The target is a PH domain-containing protein from Gordonia, or possibly one domain of it: MSASTRSERQQWVADLCLYVADRAETGGWMVAVRHGSDAVTFGALESAINDYRRIVGSQGMSLESALTGALLHTAPSLAGLEPIDRARALDQMVRWLGRDIAAAPTSTAAPVLRSVG

The starting design is an 89-residue minibinder: MSEEKKKLLELAFELARAMEKAASLENSGDESPSIAYMISLALSIKELAKKSGISLKEVFEEIKKKYPDFFKKYGSALKKFLNAFAKEQ

Computed backbone of the complex, before any changes:
Amino acid sequence: MSASTRSERQQWVADLCLYVADRAETGGWMVAVRHGSDAVTFGALESAINDYRRIVGSQGMSLESALTGALLHTAPSLAGLEPIDRARALDQMVRWLGRDIAAAPTSTAAPVLRSVG
Amino acid sequence: MSEEKKKLLELAFELARAMEKAASLENSGDESPSIAYMISLALSIKELAKKSGISLKEVFEEIKKKYPDFFKKYGSALKKFLNAFAKEQ
Repeated sequence: MSASTRSERQQWVADLCLYVADRAETGGWMVAVRHGSDAVTFGALESAINDYRRIVGSQGMSLESALTGALLHTAPSLAGLEPIDRARALDQMVRWLGRDIAAAPTSTAAPVLRSVG
Repeated sequence: MSEEKKKLLELAFELARAMEKAASLENSGDESPSIAYMISLALSIKELAKKSGISLKEVFEEIKKKYPDFFKKYGSALKKFLNAFAKEQ
């Protein structure tokens, strides 16, 4: 059950990133999401997602980690929040981005934590 | 110890606890630390480390000292995580 829910979340995040890529291609100047004074365009978000995919992929981390890093990069007003408030804002931004995709599963994808030592 | 270093270490220790909790149980989403929270902690660690002049190596050593069993089991994952999200640009 827990593994199935994680798989659904991972697929939903993948679908969201594909949606962002499609919108970036056809209307990259359009605003995808806002936070404070930041207006994050589809083009800026897609570019940041690709940059963070390279970083997290080389370290075995999830696509949701790349999306989170990209939102933090493109919306610097988030840096002024305490960590728990920042996490809540990120969740709201992701829900807004994916509002037309099927209802999002629970956001509990932990990073890949394996004993490698 | 400076006030900035004290807060930096509090955030670092909270990150270690959050990562261990996320790894050990895969509990319901309501109780497990989210990836957004853990990345948010890493960002705050980056900002305070930069402000206070403290390296990530020093942060790792303090975590190893405080939580040796965690560091033995998850130290490689912790280093990868902080290098991805807390490393100075």

The site is mostly helical. The binder's helix 2 lies across target Ser65, Thr68, Leu72 and the stretch from Ala79 to Leu90, which includes Arg86. Its helix 4 meets target Tyr52, Val56, Gln59 and Met61, and its helix 1 reaches target Leu113. All structures and effects here come from computational prediction, not from measurement. Each step applies swaps to the incumbent, the best binder design so far.

The first step changes glutamate 26 to isoleucine, alanine 77 to leucine and phenylalanine 81 to tyrosine, and computed binding goes down sharply. The binder loses the salt bridge from its Glu26 to target Arg6 and gets nothing in return: Leu77 finds no lasting partner, and Tyr81 simply keeps the contact with target Met61. The lost charge pair or the cost of burying a hydroxyl could be responsible.

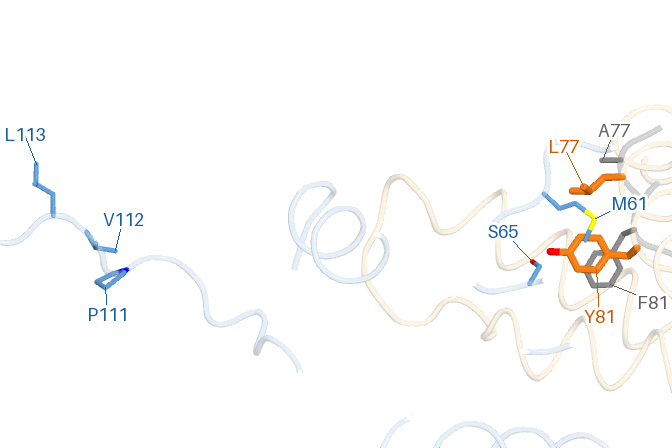
Phenylalanine 81 to tyrosine and alanine 77 to leucine, with old side chains gray, new ones orange, and target Met61, Ser65 and Leu113 blue. Throughout, dashed lines are the polar contacts of just the one model drawn; some don't hold up in repeat predictions, and the text doesn't count them.

Swapping methionine 19 to leucine, isoleucine 35 to alanine and lysine 73 to serine puts the design far behind in the prediction. It has no reliable placement on the target. In the incumbent, Met19 touches target Leu113, Ile35 rests against target Glu64, Ser65 and Pro111, and Lys73 is peripheral. Removing most of the Ile35 side chain is one plausible cause.

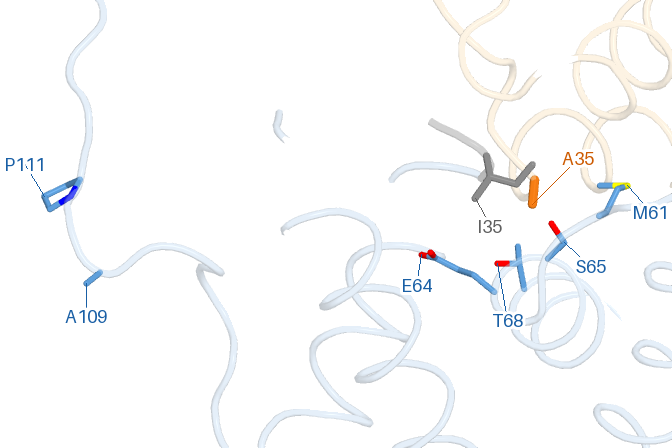
Isoleucine 35 to alanine, with target Glu64, Ser65 and Pro111.

With methionine 19 to valine, phenylalanine 81 to tryptophan and alanine 84 to glycine, the design is expected to be a weaker binder. The shorter Val19 falls away from target Leu113. Binder Trp81 keeps target Met61, but Gly84 loses it and only grazes target Gln59. The binder also shifts, and its Leu43 and Ser44 part from target Arg86, so the disturbance extends to a helix that carries no swap.

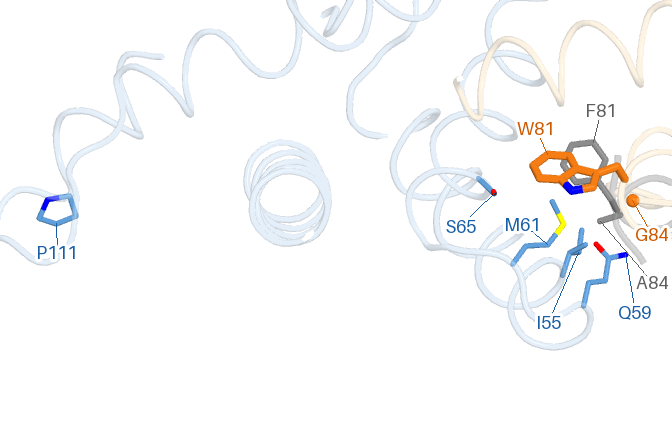
Phenylalanine 81 to tryptophan and alanine 84 to glycine, with target Ile55, Gln59 and Met61.

The next step takes isoleucine 35 to glutamine, alanine 84 to valine and phenylalanine 85 to methionine, and computed binding goes down. Binder Gln35 hydrogen-bonds to target Ser62 and Ser65, and Val84 spreads onto target Ile55 and Gln59. Binder Met85, however, lacks the ring's contacts with target Tyr52 and Val56. Polar groups must shed water to pair up, so the new bonds may not repay the lost nonpolar packing.

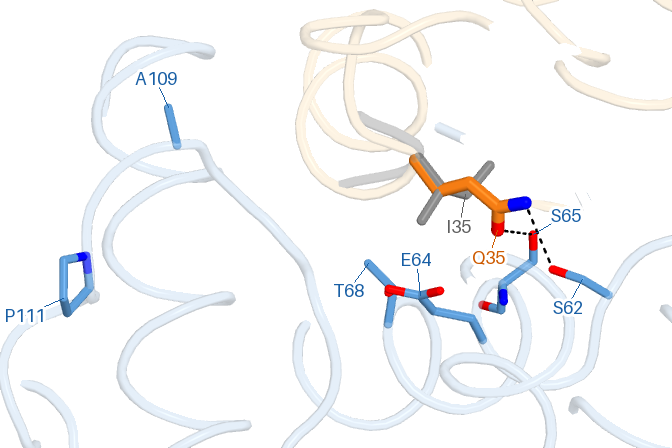
Isoleucine 35 to glutamine, with target Ser62, Glu64 and Ser65.

A variant carrying serine 34 to glutamate, lysine 73 to leucine and tyrosine 74 to tryptophan comes out far behind in the prediction. Its position on the target is uncertain. Of the original binder residues, only Lys73 even brushes the target, at Ser115 and Val116, so the contacts do not explain the result.

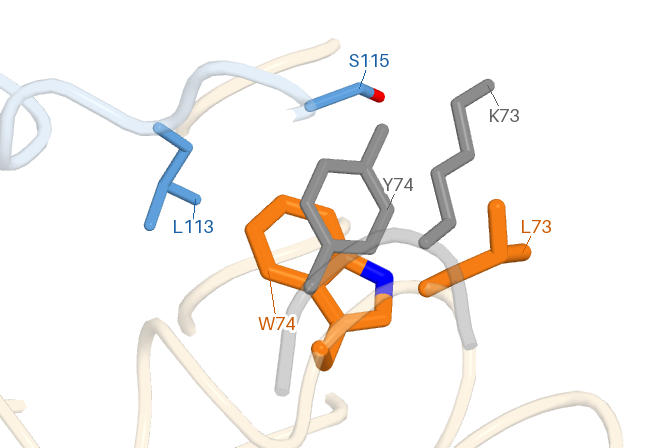
Tyrosine 74 to tryptophan and lysine 73 to leucine, overlaid on the earlier pose, with target Leu113 and Ser115.

Changing leucine 43 to tyrosine, serine 44 to aspartate and serine 52 to threonine makes computed binding go up. Binder Asp44 forms a salt bridge with target Arg86 where serine offered a hydrogen bond. Binder Tyr43 keeps the contacts with target Leu72 and Ala79, though not with Arg86, and binder Thr52 has no stable target contact. Pairing a carboxylate with the positive arginine is a likely source of the gain, although the step does not isolate it. All three swaps pass into the new incumbent.

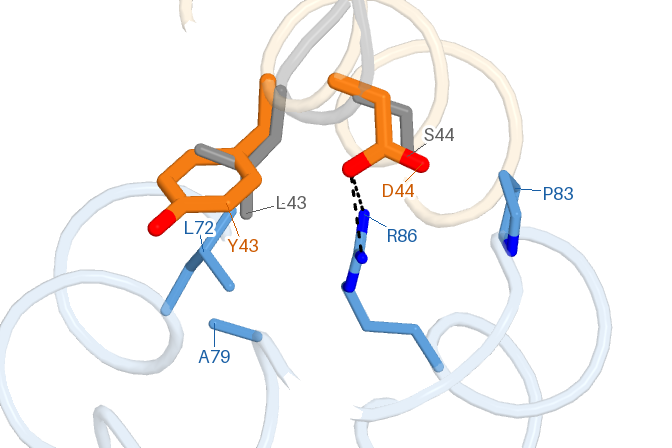
Leucine 43 to tyrosine and serine 44 to aspartate, with target Leu72, Ala79 and Arg86.

The following step swaps alanine 23 to leucine, alanine 77 to isoleucine and lysine 80 to arginine, and it comes out ahead in the prediction. The old residues hardly reach the target. Now binder Leu23 sits against target Ala110, Leu113 and Arg114, Ile77 also meets target Leu113, and Arg80 lies along target Gln59. Binder Ile35 and Phe81 join in around target Leu113, while Ala84 loses target Met61. Enclosing that leucine in nonpolar side chains probably helps. This design becomes the incumbent.

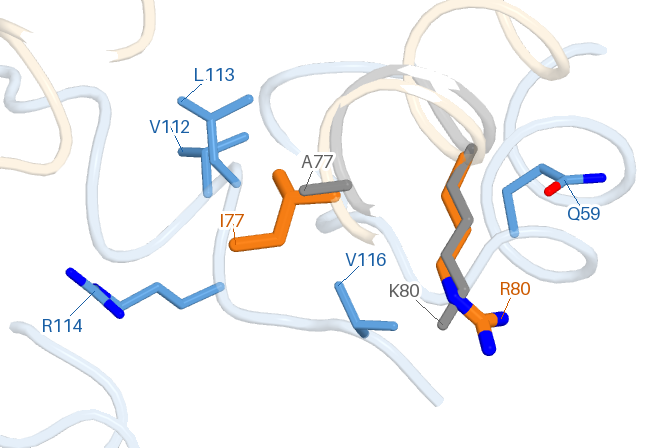
Lysine 80 to arginine and alanine 77 to isoleucine, with target Gln59, Leu113 and Val116.

After isoleucine 39 to glutamate, leucine 41 to phenylalanine and phenylalanine 85 to valine, computed binding goes down steeply. No dependable complex emerges. Glutamate puts a charge where binder Ile39 fits against target Ser65 and Thr68, and phenylalanine adds bulk beside target Pro83. Valine is probably too short to span target Tyr52, Val56, Met61 and Ser65 as binder Phe85 does.

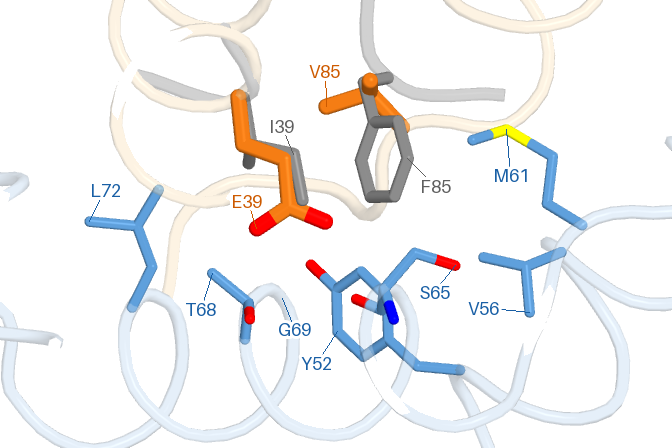
Phenylalanine 85 to valine and isoleucine 39 to glutamate, overlaid on the earlier pose, with target Tyr52, Val56, Ser65 and Thr68.

Combining isoleucine 35 to tryptophan, phenylalanine 81 to tyrosine and phenylalanine 85 to histidine gives what is expected to be a much weaker binder. The prediction cannot place it with confidence. Tryptophan may be too large for the space binder Ile35 occupies by target Val112 and Leu113, and the other swaps bring polar atoms to the nonpolar surface around target Met61.

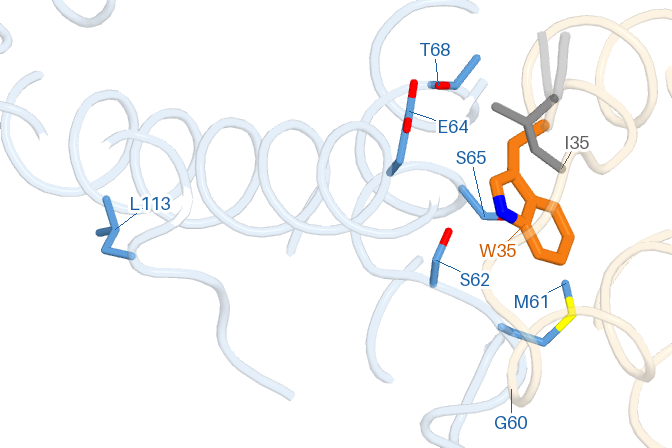
Isoleucine 35 to tryptophan, with target Met61, Glu64, Ser65 and Leu113.

With tyrosine 37 to phenylalanine, methionine 38 to phenylalanine and phenylalanine 81 to leucine, computed binding stays about level. Binder Phe37 still covers target Pro83 and Ile84, which suggests the hydroxyl is dispensable. Binder Phe38 keeps target Leu113 and adds Ala109, and new hydrogen bonds reach target Ala109 and Asp91, but Leu81 only skims target Met61 and Leu113. Gains and losses may cancel, and the incumbent stays.

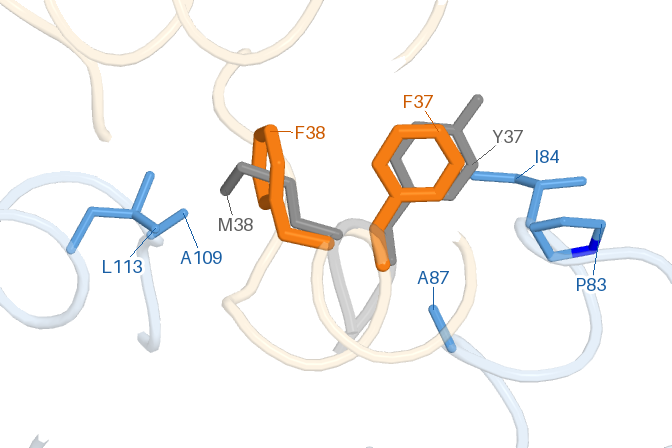
Tyrosine 37 and methionine 38 each to phenylalanine, with target Pro83, Ile84, Ala109 and Leu113.

The step that takes leucine 23 to isoleucine, alanine 84 to tyrosine and phenylalanine 85 to histidine lands far behind in the prediction. Binder Ile23 loses target Ala110, Leu113 and Arg114 despite matching leucine in size, so shape appears to matter. Binder Tyr84 takes over target Tyr52, Val56 and Met61, while His85 is left with a hydrogen bond to target Ser65. Covering that patch from the neighboring position does not seem to make up for the losses.

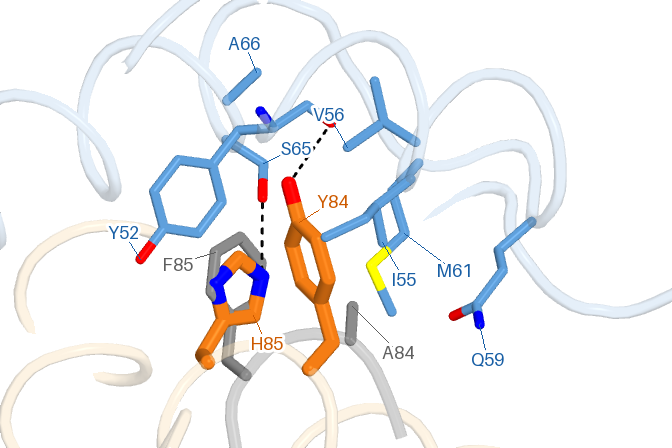
Alanine 84 to tyrosine and phenylalanine 85 to histidine, with target Tyr52, Val56, Met61 and Ser65.

Swapping alanine 36 to glutamate, tyrosine 37 to leucine and phenylalanine 85 to isoleucine sends computed binding far down. The binding arrangement is unresolved. The small binder Ala36 tucks against target Ala87 and Leu90, where a long charged side chain probably fits poorly. The other swaps remove aromatic rings from two separate patches, and either could contribute.

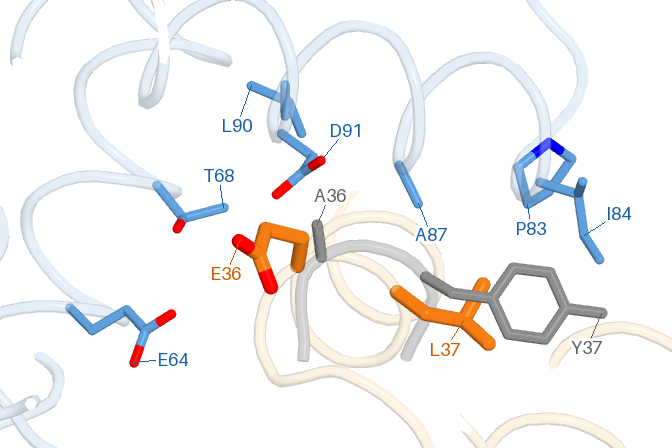
Alanine 36 to glutamate and tyrosine 37 to leucine, with target Pro83, Ile84, Ala87 and Leu90.

A design with leucine 23 to arginine, isoleucine 77 to valine and phenylalanine 81 to isoleucine is expected to be a far weaker binder. Neither Arg23 nor Val77 stays in touch with the target, and Ile81 retains only target Met61. The binder moves, and its Met19, Ile35 and Met38 also leave target Leu113. The breakup of the nonpolar cluster around that leucine is the likely explanation.

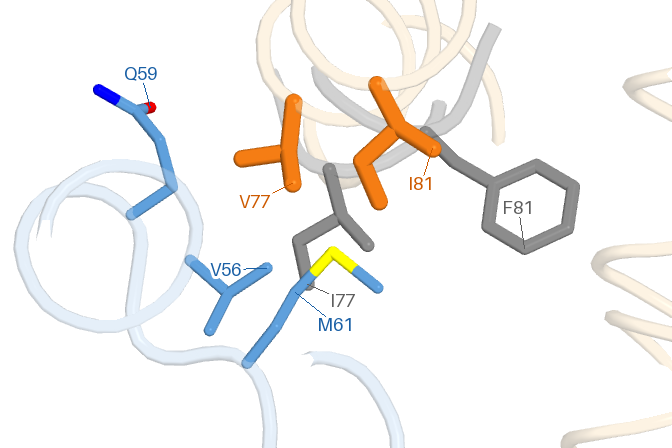
Phenylalanine 81 to isoleucine and isoleucine 77 to valine, with the old binder overlaid on the new pose beside target Val56, Gln59 and Met61.

Next come tyrosine 43 to phenylalanine, aspartate 44 to glutamate and alanine 84 to leucine, and computed binding goes down heavily. Binder Glu44 preserves the salt bridge to target Arg86, and Phe43 keeps target Leu72 while trading Ala79 for Tyr52. Binder Leu84 reaches target Val56 and Met61, but Phe81 loses target Met61 and Phe85 loses target Val56. The larger residue may be crowding its aromatic neighbors off their partners.

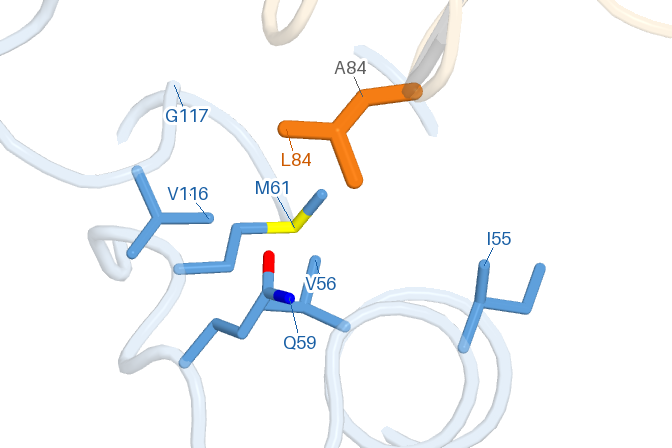
Alanine 84 to leucine, with target Val56, Met61 and Val116.

Changing tyrosine 37 to glycine, serine 40 to isoleucine and aspartate 44 to tyrosine leaves the design far behind in the prediction. Its placement cannot be trusted. Glycine removes the ring that covers target Pro83 and Ile84 and tends to loosen helices. Isoleucine may crowd the spot where binder Ser40 meets target Pro83 and Arg86, and tyrosine cannot supply the negative charge that pairs with that arginine.

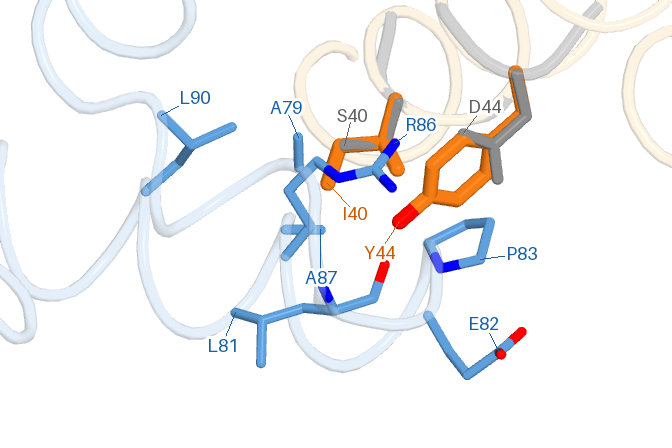
Serine 40 to isoleucine and aspartate 44 to tyrosine, overlaid on the earlier pose, with target Pro83 and Arg86.

With methionine 38 to leucine, tyrosine 43 to isoleucine and aspartate 44 to serine, computed binding goes down. Binder Leu38 touches target Ala109 instead of Leu113, Ile43 keeps target Leu72 but loses Ala79, and Ser44 returns to a hydrogen bond with target Arg86. New contacts elsewhere, including a salt bridge from binder Lys7 to target Glu82, apparently do not compensate. The result is consistent with a benefit from aspartate at binder position 44.

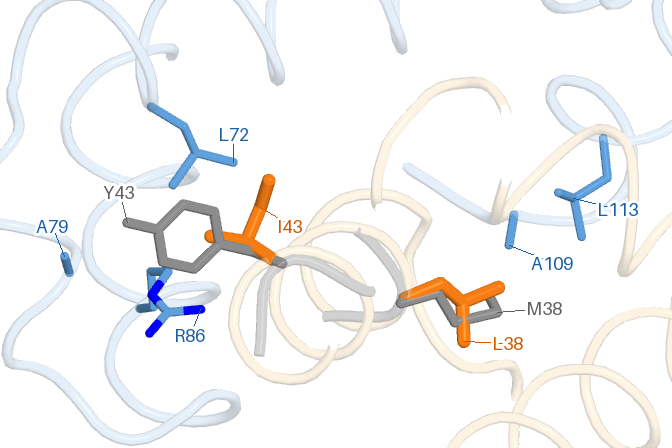
Tyrosine 43 to isoleucine and methionine 38 to leucine, with target Leu72, Ala79, Ala109 and Leu113.

Swapping tyrosine 37 to glutamate, tyrosine 43 to arginine and asparagine 83 to histidine is expected to make a much weaker binder. No well-defined complex results. Charges replace the rings that face nonpolar target Pro83, Ile84, Leu72 and Ala79, and binder Arg43 may also be repelled by target Arg86. Binder Asn83 makes only glancing contact with target Gln59, so its replacement seems a less likely cause.

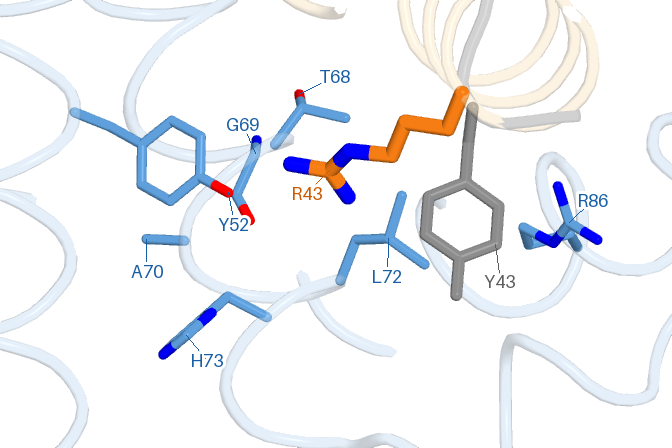
Tyrosine 43 to arginine, overlaid on the earlier pose, with target Leu72, His73 and Arg86.

A step combining tyrosine 37 to arginine, leucine 41 to alanine and arginine 80 to lysine comes out far behind in the prediction. The binder has no settled orientation. Its Tyr37 and Leu41 both cover target Pro83 in the incumbent, and the swaps make one charged and the other small. Earlier incumbents dock with Lys80, so uncovering the proline is the more plausible cause.

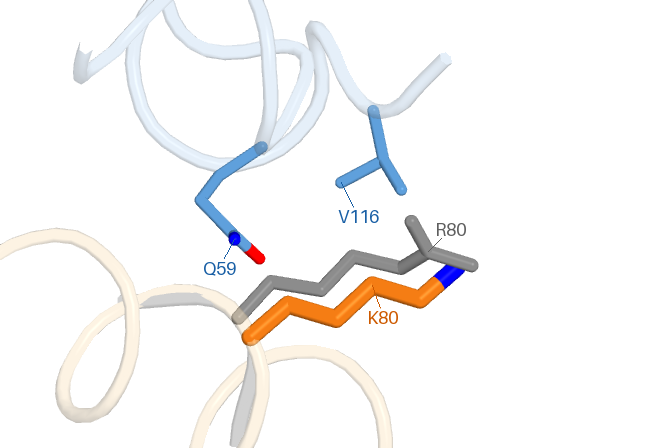
Arginine 80 to lysine, overlaid on the earlier pose, with target Gln59 and Val116.

The best design overall is the incumbent from the seventh step, which comes out far ahead of the start in the prediction and has a confidently modelled interface. It carries alanine 23 to leucine, leucine 43 to tyrosine, serine 44 to aspartate, serine 52 to threonine, alanine 77 to isoleucine and lysine 80 to arginine.

Its sequence is: MSEEKKKLLELAFELARAMEKALSLENSGDESPSIAYMISLAYDIKELAKKTGISLKEVFEEIKKKYPDFFKKYGSILKRFLNAFAKEQ

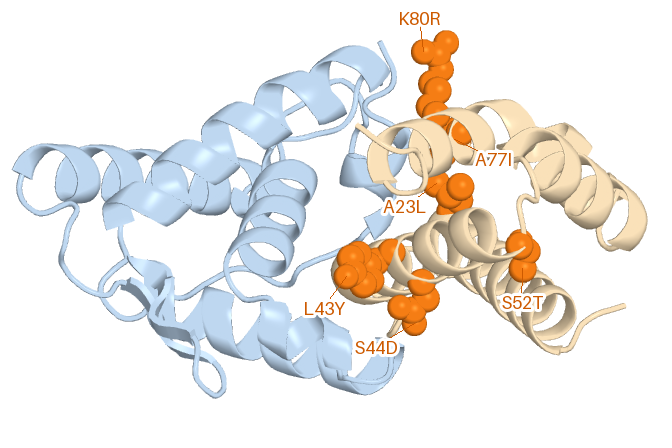
The whole final complex, with the target pale blue, the binder pale orange and side chains that differ from the start as orange spheres.

The predictions favor a binder that covers three regions of this target, although each preference is inferred from swaps made in groups. Target Leu113 is best surrounded by nonpolar side chains, here binder Met19, Leu23, Ile35, Met38, Ile77 and Phe81. Along helix 2, the favored binder has an aromatic ring at 37 and leucine at 41 over target Pro83, small residues at 36 and 40, isoleucine at 39, tyrosine at 43 against target Leu72 and Ala79, and aspartate at 44 opposite target Arg86. The patch of target Tyr52, Val56 and Met61 suits binder Phe85, with a small Ala84 beside it and Arg80 along target Gln59.

The predictions disfavor charges at binder positions 23, 36, 37, 39 and 43, extra bulk at 40 or 84, and every tested replacement of Ile35 or Phe85. They favor adding contacts while the existing nonpolar packing stays in place, and tend to penalize new hydrogen bonds or larger side chains that come at its expense.